Scientist: The surface this antibody Fv covers on dTDP-4-dehydrorhamnose 3,5-epimerase, from the PVC group, consists of an acidic loop, a second loop near the C terminus and parts of neighboring strands.

The target sequence is: MNIDGVKVKELKVIPDERGKLFEILRRDDEMFTGFGQAYITTCKPGVIKAWHHHKHQTDNFCPLNGKTQVGLYDAREDSPTCGTSMSLEVDPAAQPILIQIPPGVLHGMTPLEDSEVMLLNIPTNTYNYDSPDEFREPFDKFPDFEWKTPVGLTPVQG

The starting heavy and light chains are: VH: EVQLVESGGGLVQPGGSLKLSCAASGFTSSETSVNWVRQAPGKGLEWVARIATKSYNYDTYYADSVKDRFTISRDDSKNTAYLQMNNLKTEDTAVYYCARLTSGIFFMLEYWGQGTLVTVSS VL: QTVVTQEPSLTVSPGGTVTLTCGSSTGAVTTRQQANWVQQKPGQAPRGLIGSGGNRASGTPARFSGSLLGGKAALTLSGVQPEDEAEYYCLLRYGMYYVFGGGTKLTVL

Structure prediction before any mutation:
């Protein structure tokens, strides 16, 4: 079940004997809608960094290291997919993915294994420290959405 | 303070037409959908129609009971929504409310008008 | 045709606890149906009470809470007051369409 306006792109990996290269987002990509900043966030196992949303900002999530669950929930009242959730399990070592998340779609992330993960975000807006375009809800707000916390860990709000 | 005021109700014969209006005051926002909900005498609430915001191309949706007979529209410059009701039947007799959602990420029909009575009778 | 089912009436003593339920003919009620609740007192227009995700409307007392319970939407009133005597409607979303339940008349005795 897909959320309207959410785009998922498998990134082309170019390996050689030295390692590998993959491009993440180009300004001439069809899905490019603007650039504000790029930042990295990490997340320790058992921590759930959710639920976040923006009124104006589009996010471009790229898990870079570690198996990561990205959760999405469409809370846009006029969206044809309003009320739909998505759970994306990404192994960047196997297939790096870029996930574009429009404004009004709640999002979050958590490690799938007992190791810290790294995620790149390329939002369309810079961060306004005086008046952030960032709004939050508890990670357990939606009881029928499952965060897949690794066995033996207790989920905690990130 | 948000106020919604319905108007245009009245007595009409079966097969007739009426146009209802829902004017918002004390609040100007084109960022919420508009709903019409009706309540027949002594009965419960029935959702009738919805019109989306400009961001969603003003798309319209109707209950099966009114589809092809009713047309919802809005004029954001006047902060007003309309319900054109054609080929009215006696079962359309009800108080008609407009209801608007709270601006935000969670659906809630927070704002309601006081309603306008439509009576369809010979 | 989709039917949303609520208890026709319930009675509770002042200070008591009561749970109203909202079921769907299409199956279990999940967050996809965005269950929300509307209160209507006799002779008055309806008003929004609880939105999707359990968010309370401005002016809704904390004794009201919304949840999903046993495949149904649930509205729980804890510490019921006489002014809570009203009719309560559940509203469920099905794609771009909405369906009200038949309403529950809550009597406080």
């Amino acid at each position: 079940m897909n959320i309207d306006g959410v785009k998922v792109k498998e990134l082309k990996v170019i390996p050689d004997e030295r390692g590998k290269l993959f491009e993440i987002l180009r300004r001439d990509d069809e899905m490019f809608t603007g650039f504000g900043q790029a930042y990295i966030t990490t997340c320790k196992p058992g921590v759930i960094k959710a639920w976040h949303h923006h009124k104006h900002q589009t996010d471009n999530f790229c898990p870079l290291n570690g198996k990561t669950q990205v959760g999405l929930y469409d809370a846009r009242e006029d969206s044809p997919t309003c009320g739909t959730s998505m759970s994306l399990e990404v192994d960047p070592a196997a297939q790096p993915i870029l996930i574009q998340i429009p404004p009004g779609v709640l999002h979050g992330m958590t490690p799938l294994e007992d190791s810290e993960v790294m995620l790149l975000n390329i939002p369309t807006n810079t961060y306004n420290y005086d008046s952030p375009d960032e709004f939050r809800e508890p990670f357990d707000k939606f009881p029928d959405f499952e965060w897949k916390t690794p066995v033996g860990l207790t989920p905690v709000q990130g | 303070e948000v106020q919604l005021v319905e108007s245009g109700g009245g007595l009409v014969q079966p097969g007739g037409s009426l146009k209802l209006s829902c004017a918002a005051s004390g609040f100007t926002s084109s960022e919420t959908s508009v709903n019409w909900v009706r309540q027949a005498p002594g009965k419960g609430l029935e959702w009738v129609a919805r019109i989306a915001t400009k961001s969603y191309n003003y798309d319209t949706y109707y209950a099966d009971s009114v589809k092809d007979r009713f047309t919802i529209s809005r004029d954001d410059s006047k902060n007003t929504a309309y319900l054109q009701m054609n080929n009215l039947k006696t079962e359309d007799t009800a108080v008609y409310y407009c209801a608007r959602l709270t601006s935000g990420i969670f659906f809630m029909l927070e704002y309601w008008g006081q309603g306008t009575l439509v009576t369809v009778s010979s | 045709q989709t039917v949303v089912t609520q208890e026709p009436s319930l009675t509770v003593s002042p200070g008591g606890t009561v749970t109203l339920t909202c079921g769907s003919s299409t199956g279990a009620v999940t967050t996809r149906q965005q269950a929300n609740w509307v209160q209507q007192k006799p002779g008055q227009a309806p008003r929004g009470l609880i939105g999707s995700g359990g968010n309370r409307a401005s002016g809704t007392p904390a004794r009201f809470s919304g949840s999903l319970l046993g495949g149904k939407a649930a509205l729980t009133l804890s510490g019921v007051q006489p002014e809570d005597e009203a009719e309560y409607y559940c509203l469920l979303r099905y794609g771009m369409y909405y369906v009200f339940g038949g309403g529950t008349k809550l009597t406080v005795l």

How are mutations judged?

Colleague: Every effect comes from a computed assessment of a predicted interface, so neither structures nor outcomes are measured. Numbering runs sequentially along each chain. Binder residues are marked heavy or light, and the rest belong to the target.

Scientist: What comes of changing light arginine 32 to glycine, in CDR-L1?

Colleague: Predicted affinity increases, and this variant becomes the current lead. The arginine lies against Met1 and Gly83, whereas glycine only grazes Cys82 and Gly83. Light Gln34 also loses its contact with Gly83. Lost contacts don't explain a gain, but the long side chain may crowd this spot.

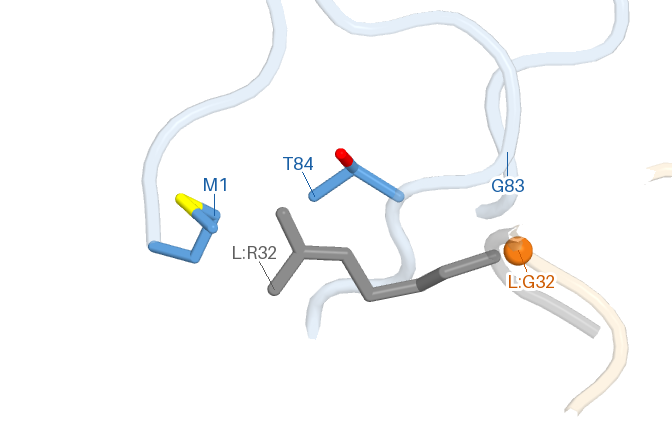
Light arginine 32 to glycine, with the old side chain gray, the new residue orange, and target Met1, Gly83 and Thr84 blue. Dashes in these pictures mark polar contacts in a single prediction; the discussion ignores those that don't recur across predictions.

Scientist: And heavy isoleucine 105 to valine, in CDR-H3?

Colleague: Predicted binding is essentially unchanged, so isoleucine stays. Both residues rest on His53, with valine touching Ala75 in place of Gly104. A slightly smaller hydrophobic side chain seems to serve about as well.

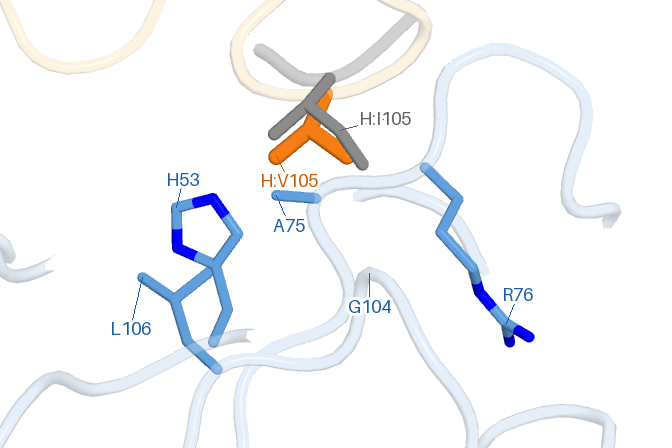
Heavy isoleucine 105 to valine, with target His53, Ala75, Gly104 and Leu106.

Scientist: What about light tyrosine 98 to phenylalanine, in CDR-L3?

Colleague: The calculation strongly disfavors it. The tyrosine only brushes Glu77, and the variant cannot be placed reliably on the target. Phenylalanine lacks just the hydroxyl, which suggests a polar role near the glutamate, though so faint a contact doesn't explain the size of the effect.

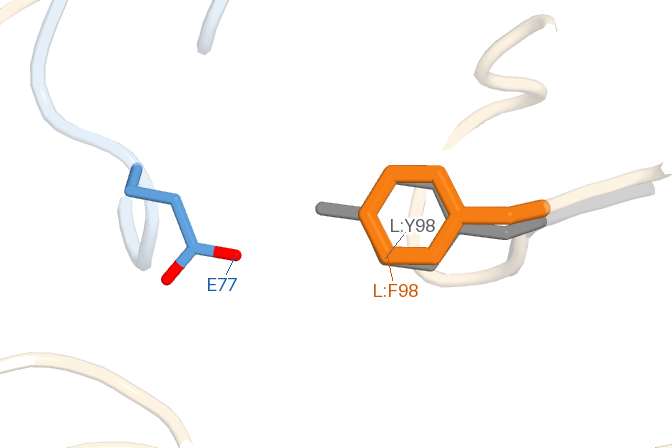
Light tyrosine 98 to phenylalanine, beside target Glu77.

Scientist: How does heavy serine 33 to glycine, in CDR-H1, fare?

Colleague: It is predicted to stabilize the complex and is carried forward. The serine's side-chain hydrogen bond to Glu77 goes, while the backbone one remains. Heavy Arg50 now leans on Glu77, and heavy Thr53 loses a hydrogen bond to Asp78. That exchange offers no clear reason for the gain.

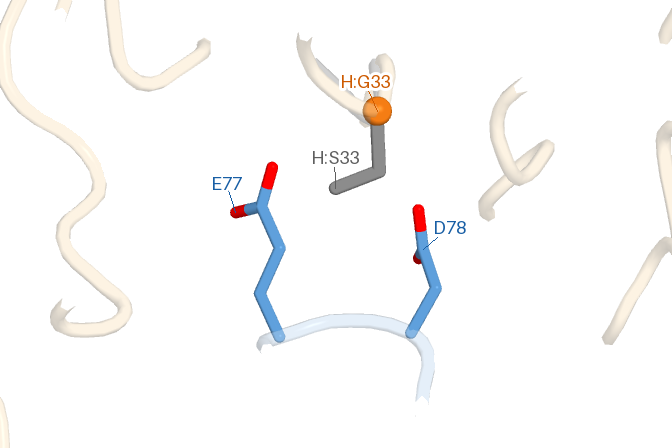
Heavy serine 33 to glycine, with target Glu77 and Asp78.

Scientist: What happens with light methionine 96 to histidine, in CDR-L3?

Colleague: Predicted affinity decreases. Either residue contacts Pro80, but heavy Arg50 loses its packing against Glu77, light Thr31 its backbone hydrogen bond to Tyr73, and light Arg93 its bond to the Ser79 backbone. A rigid ring may shift neighbors that flexible methionine accommodates.

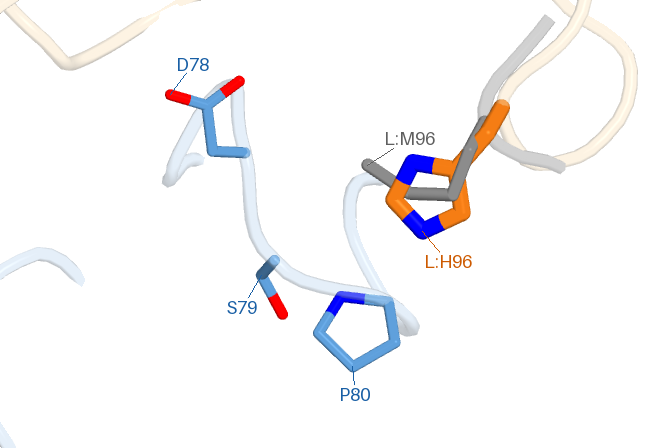
Light methionine 96 to histidine, with target Asp78, Ser79 and Pro80.

Scientist: And heavy leucine 101 to proline, in CDR-H3?

Colleague: This mutation is predicted to boost binding, and it joins the current lead. Neither residue does more than skim Glu77. Nearby, however, backbone-to-backbone hydrogen bonds appear from heavy Gly104 to Glu77 and from heavy Phe106 to Ala75, and heavy Thr53 regains its bond to Asp78. Heavy Arg50 gives up its packing and salt bridge with Glu77, and heavy Ile105 leaves Ala75. Proline restricts the backbone, so it may hold the loop in a suitable shape.

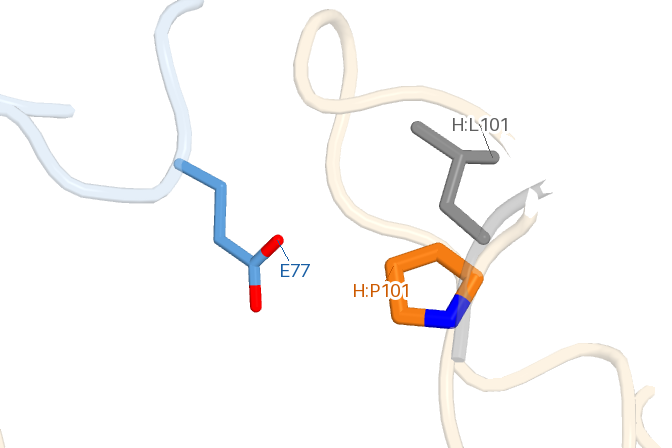
Heavy leucine 101 to proline, near target Glu77.

Scientist: What does light methionine 96 to phenylalanine do?

Colleague: It is predicted to diminish binding. In the current lead, methionine lies along Asp78 and Ser79, while phenylalanine meets Pro80 instead. As with histidine, a ring may follow this loop less well than a flexible chain.

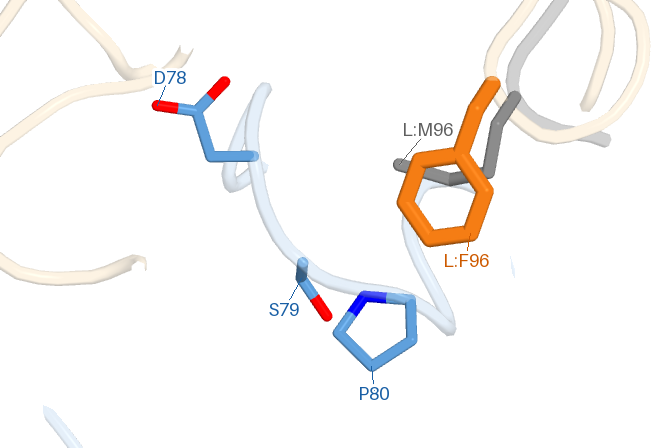
Light methionine 96 to phenylalanine, with target Asp78, Ser79 and Pro80.

Scientist: How about heavy alanine 52 to arginine, in CDR-H2?

Colleague: That is predicted to destabilize the complex greatly. Alanine's methyl group sits against Asp78, and with arginine no dependable arrangement emerges. Opposite charges can attract, but there is probably too little room here for so large a residue.

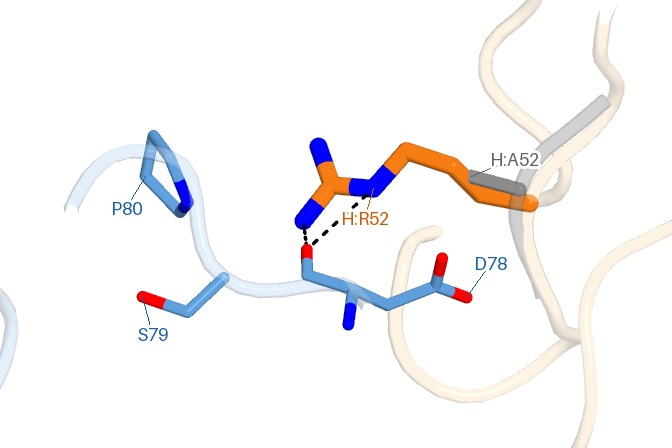
Heavy alanine 52 to arginine, with target Asp78, Ser79 and Pro80.

Scientist: In the same loop, what of heavy arginine 50 to methionine?

Colleague: It is disfavored by the calculation. A salt bridge to Asp78 gives way to a glancing contact. Heavy Pro101 settles against Glu77 and heavy Ile105 against Ala75, but these apparently cannot replace a positive charge facing the acidic loop.

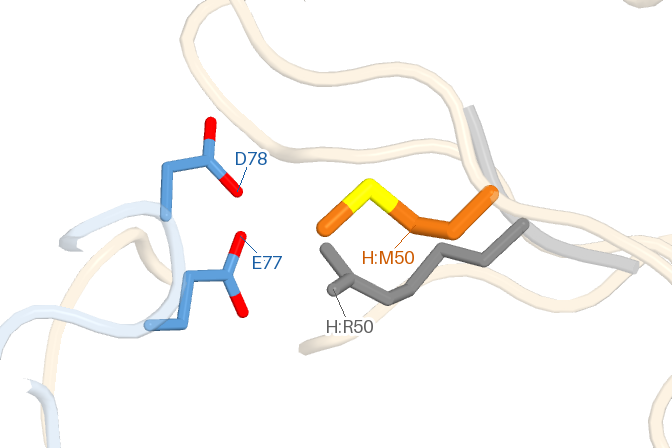
Heavy arginine 50 to methionine, with target Glu77 and Asp78.

Scientist: And heavy phenylalanine 106 to serine, in CDR-H3?

Colleague: Here predicted affinity decreases. Phenylalanine nestles among Ala75, Leu106, Glu137, Lys141 and Phe142 and bonds backbone to backbone with Ala75, whereas serine scarcely reaches Ala75. A backbone hydrogen bond to Lys141 passes from light Gly53 to light Ser52, light Gln34 leaves Cys82, and heavy Pro101 gains contact with Glu77. The likely cost is losing the ring's broad nonpolar surface.

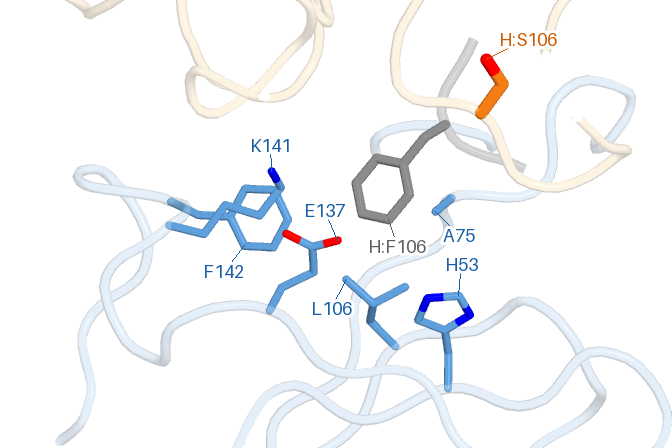
Heavy phenylalanine 106 to serine, with target Ala75, Leu106, Glu137, Lys141 and Phe142.

Scientist: What follows from light arginine 93 to phenylalanine, in CDR-L3?

Colleague: It is predicted to diminish binding sharply. Arginine donates a hydrogen bond to the Glu77 backbone and lies against Cys82. The variant's placement is too uncertain to describe, but its ring cannot make that bond, which may contribute.

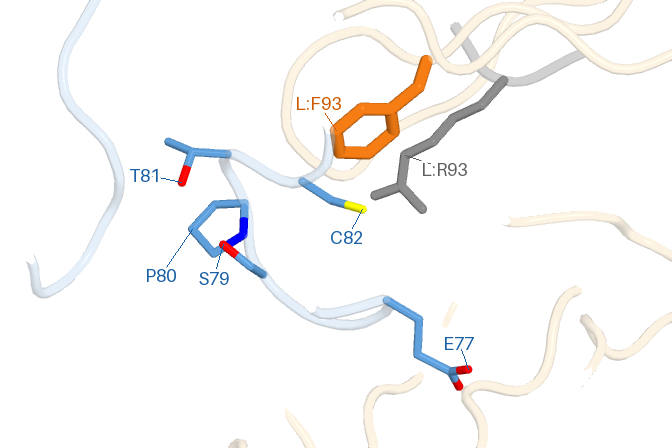
Light arginine 93 to phenylalanine, with target Glu77, Ser79, Pro80 and Cys82.

Scientist: How does light glycine 32 to aspartate compare?

Colleague: Predicted affinity decreases steeply. Glycine lightly touches Tyr73, Cys82 and Gly83, and aspartate makes similarly faint contact with Cys82, Gly83 and Thr84, which explains little. Since glycine outperforms both arginine and aspartate, its small size or backbone freedom may be what counts.

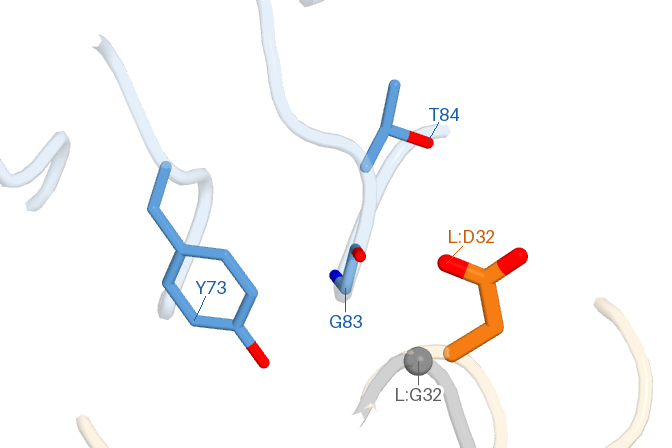
Light glycine 32 to aspartate, with target Tyr73, Gly83 and Thr84.

Scientist: What about heavy glycine 33 to serine, restoring the starting residue?

Colleague: The calculation favors it, making this the current lead. Glycine by now only grazes Glu77 and Asp78, while serine hydrogen-bonds to Glu77. Heavy Arg50 recovers its Glu77 salt bridge, and heavy Ile105 adds Ala75 and Leu106, although the hydrogen bonds that arrived with heavy Pro101 disappear. The proline is the only sequence difference from the earlier comparison, so the preference here may depend on the shape of CDR-H3.

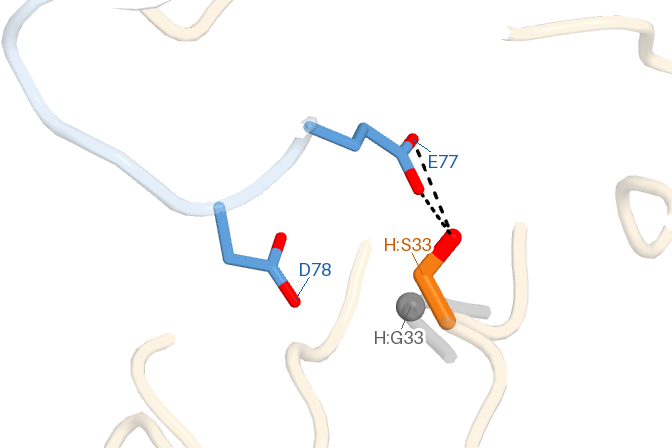
Heavy glycine 33 to serine, with target Glu77 and Asp78.

Scientist: And heavy alanine 52 to glutamine?

Colleague: This is predicted to destabilize the complex. Glutamine replaces alanine's packing with a hydrogen bond to the Asp78 backbone, but Asp78 loses its salt bridge with heavy Arg50 and its bond to the heavy Thr53 backbone. Heavy Ile105 also leaves Leu106. New contacts from heavy Arg50 to the Glu77 backbone, and from heavy Tyr56 to Asp4 and Pro80, seem not to compensate. As with arginine, extra bulk probably disturbs the fit around Asp78.

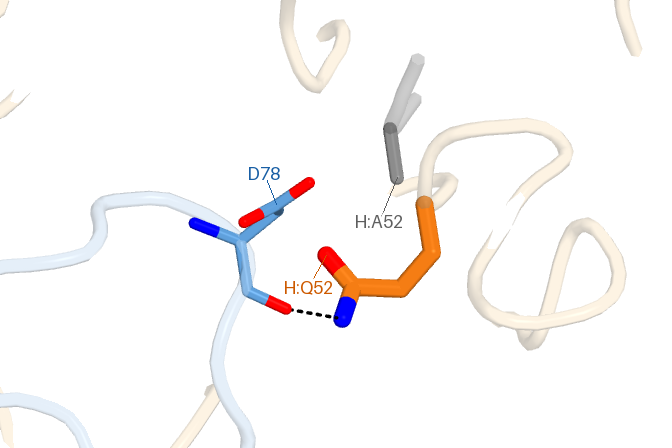
Heavy alanine 52 to glutamine, beside target Asp78.

Scientist: What is the effect of heavy isoleucine 105 to asparagine?

Colleague: It is heavily disfavored by the calculation. Isoleucine spans His53, Ala75, Gly104 and Leu106, while asparagine keeps only His53. Given that valine is tolerated in an earlier lead, polarity on this largely nonpolar patch is a likelier cause than size.

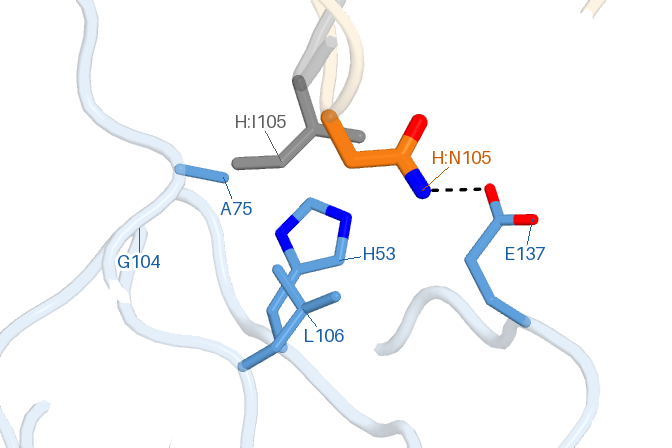
Heavy isoleucine 105 to asparagine, with target His53, Ala75, Gly104 and Leu106.

Scientist: Which design is best overall?

Colleague: The one combining light arginine 32 to glycine with heavy leucine 101 to proline, with heavy Ser33 back in place. Its predicted affinity is far above the starting design's, and its interface is modelled with confidence.

Its sequences are: VH: EVQLVESGGGLVQPGGSLKLSCAASGFTSSETSVNWVRQAPGKGLEWVARIATKSYNYDTYYADSVKDRFTISRDDSKNTAYLQMNNLKTEDTAVYYCARPTSGIFFMLEYWGQGTLVTVSS VL: QTVVTQEPSLTVSPGGTVTLTCGSSTGAVTTGQQANWVQQKPGQAPRGLIGSGGNRASGTPARFSGSLLGGKAALTLSGVQPEDEAEYYCLLRYGMYYVFGGGTKLTVL

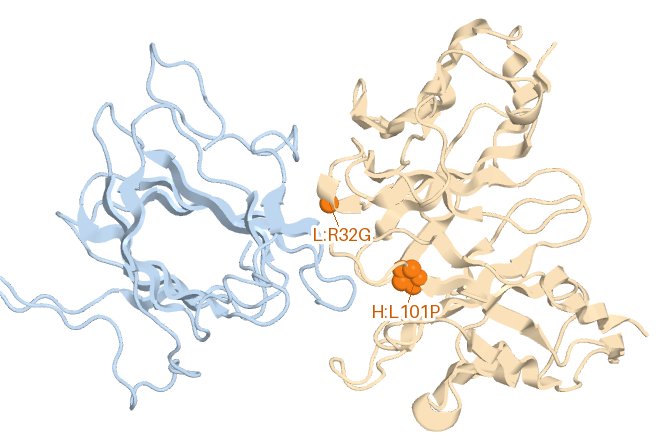
The whole final complex, with the target pale blue, the binder pale orange, and the changed residues, light Gly32 and heavy Pro101, as orange spheres.

Scientist: So what does this target want from a binder?

Colleague: The predictions favor positive charge and hydrogen-bond donors around Glu77 and Asp78. In the final model, heavy Arg50 bridges both, heavy Ser33 and light Tyr98 bond to Glu77, and light Arg93 holds its backbone. Alongside them, a small heavy Ala52 and a flexible light Met96 fit the loop.

They also favor hydrophobic residues in CDR-H3: an aliphatic one at heavy 105 against His53 and Ala75, and phenylalanine at heavy 106 against Glu137, Lys141 and Phe142. Light Gly32 and heavy Pro101 seem to help through fit or loop shape, while the choice at heavy 33 appears to depend on its surroundings.

The calculations argue against bulk at heavy 52, charged side chains at light 32, rings at light 96, small polar residues at heavy 105 or 106, and removing the polar groups of heavy Arg50, light Arg93 or light Tyr98.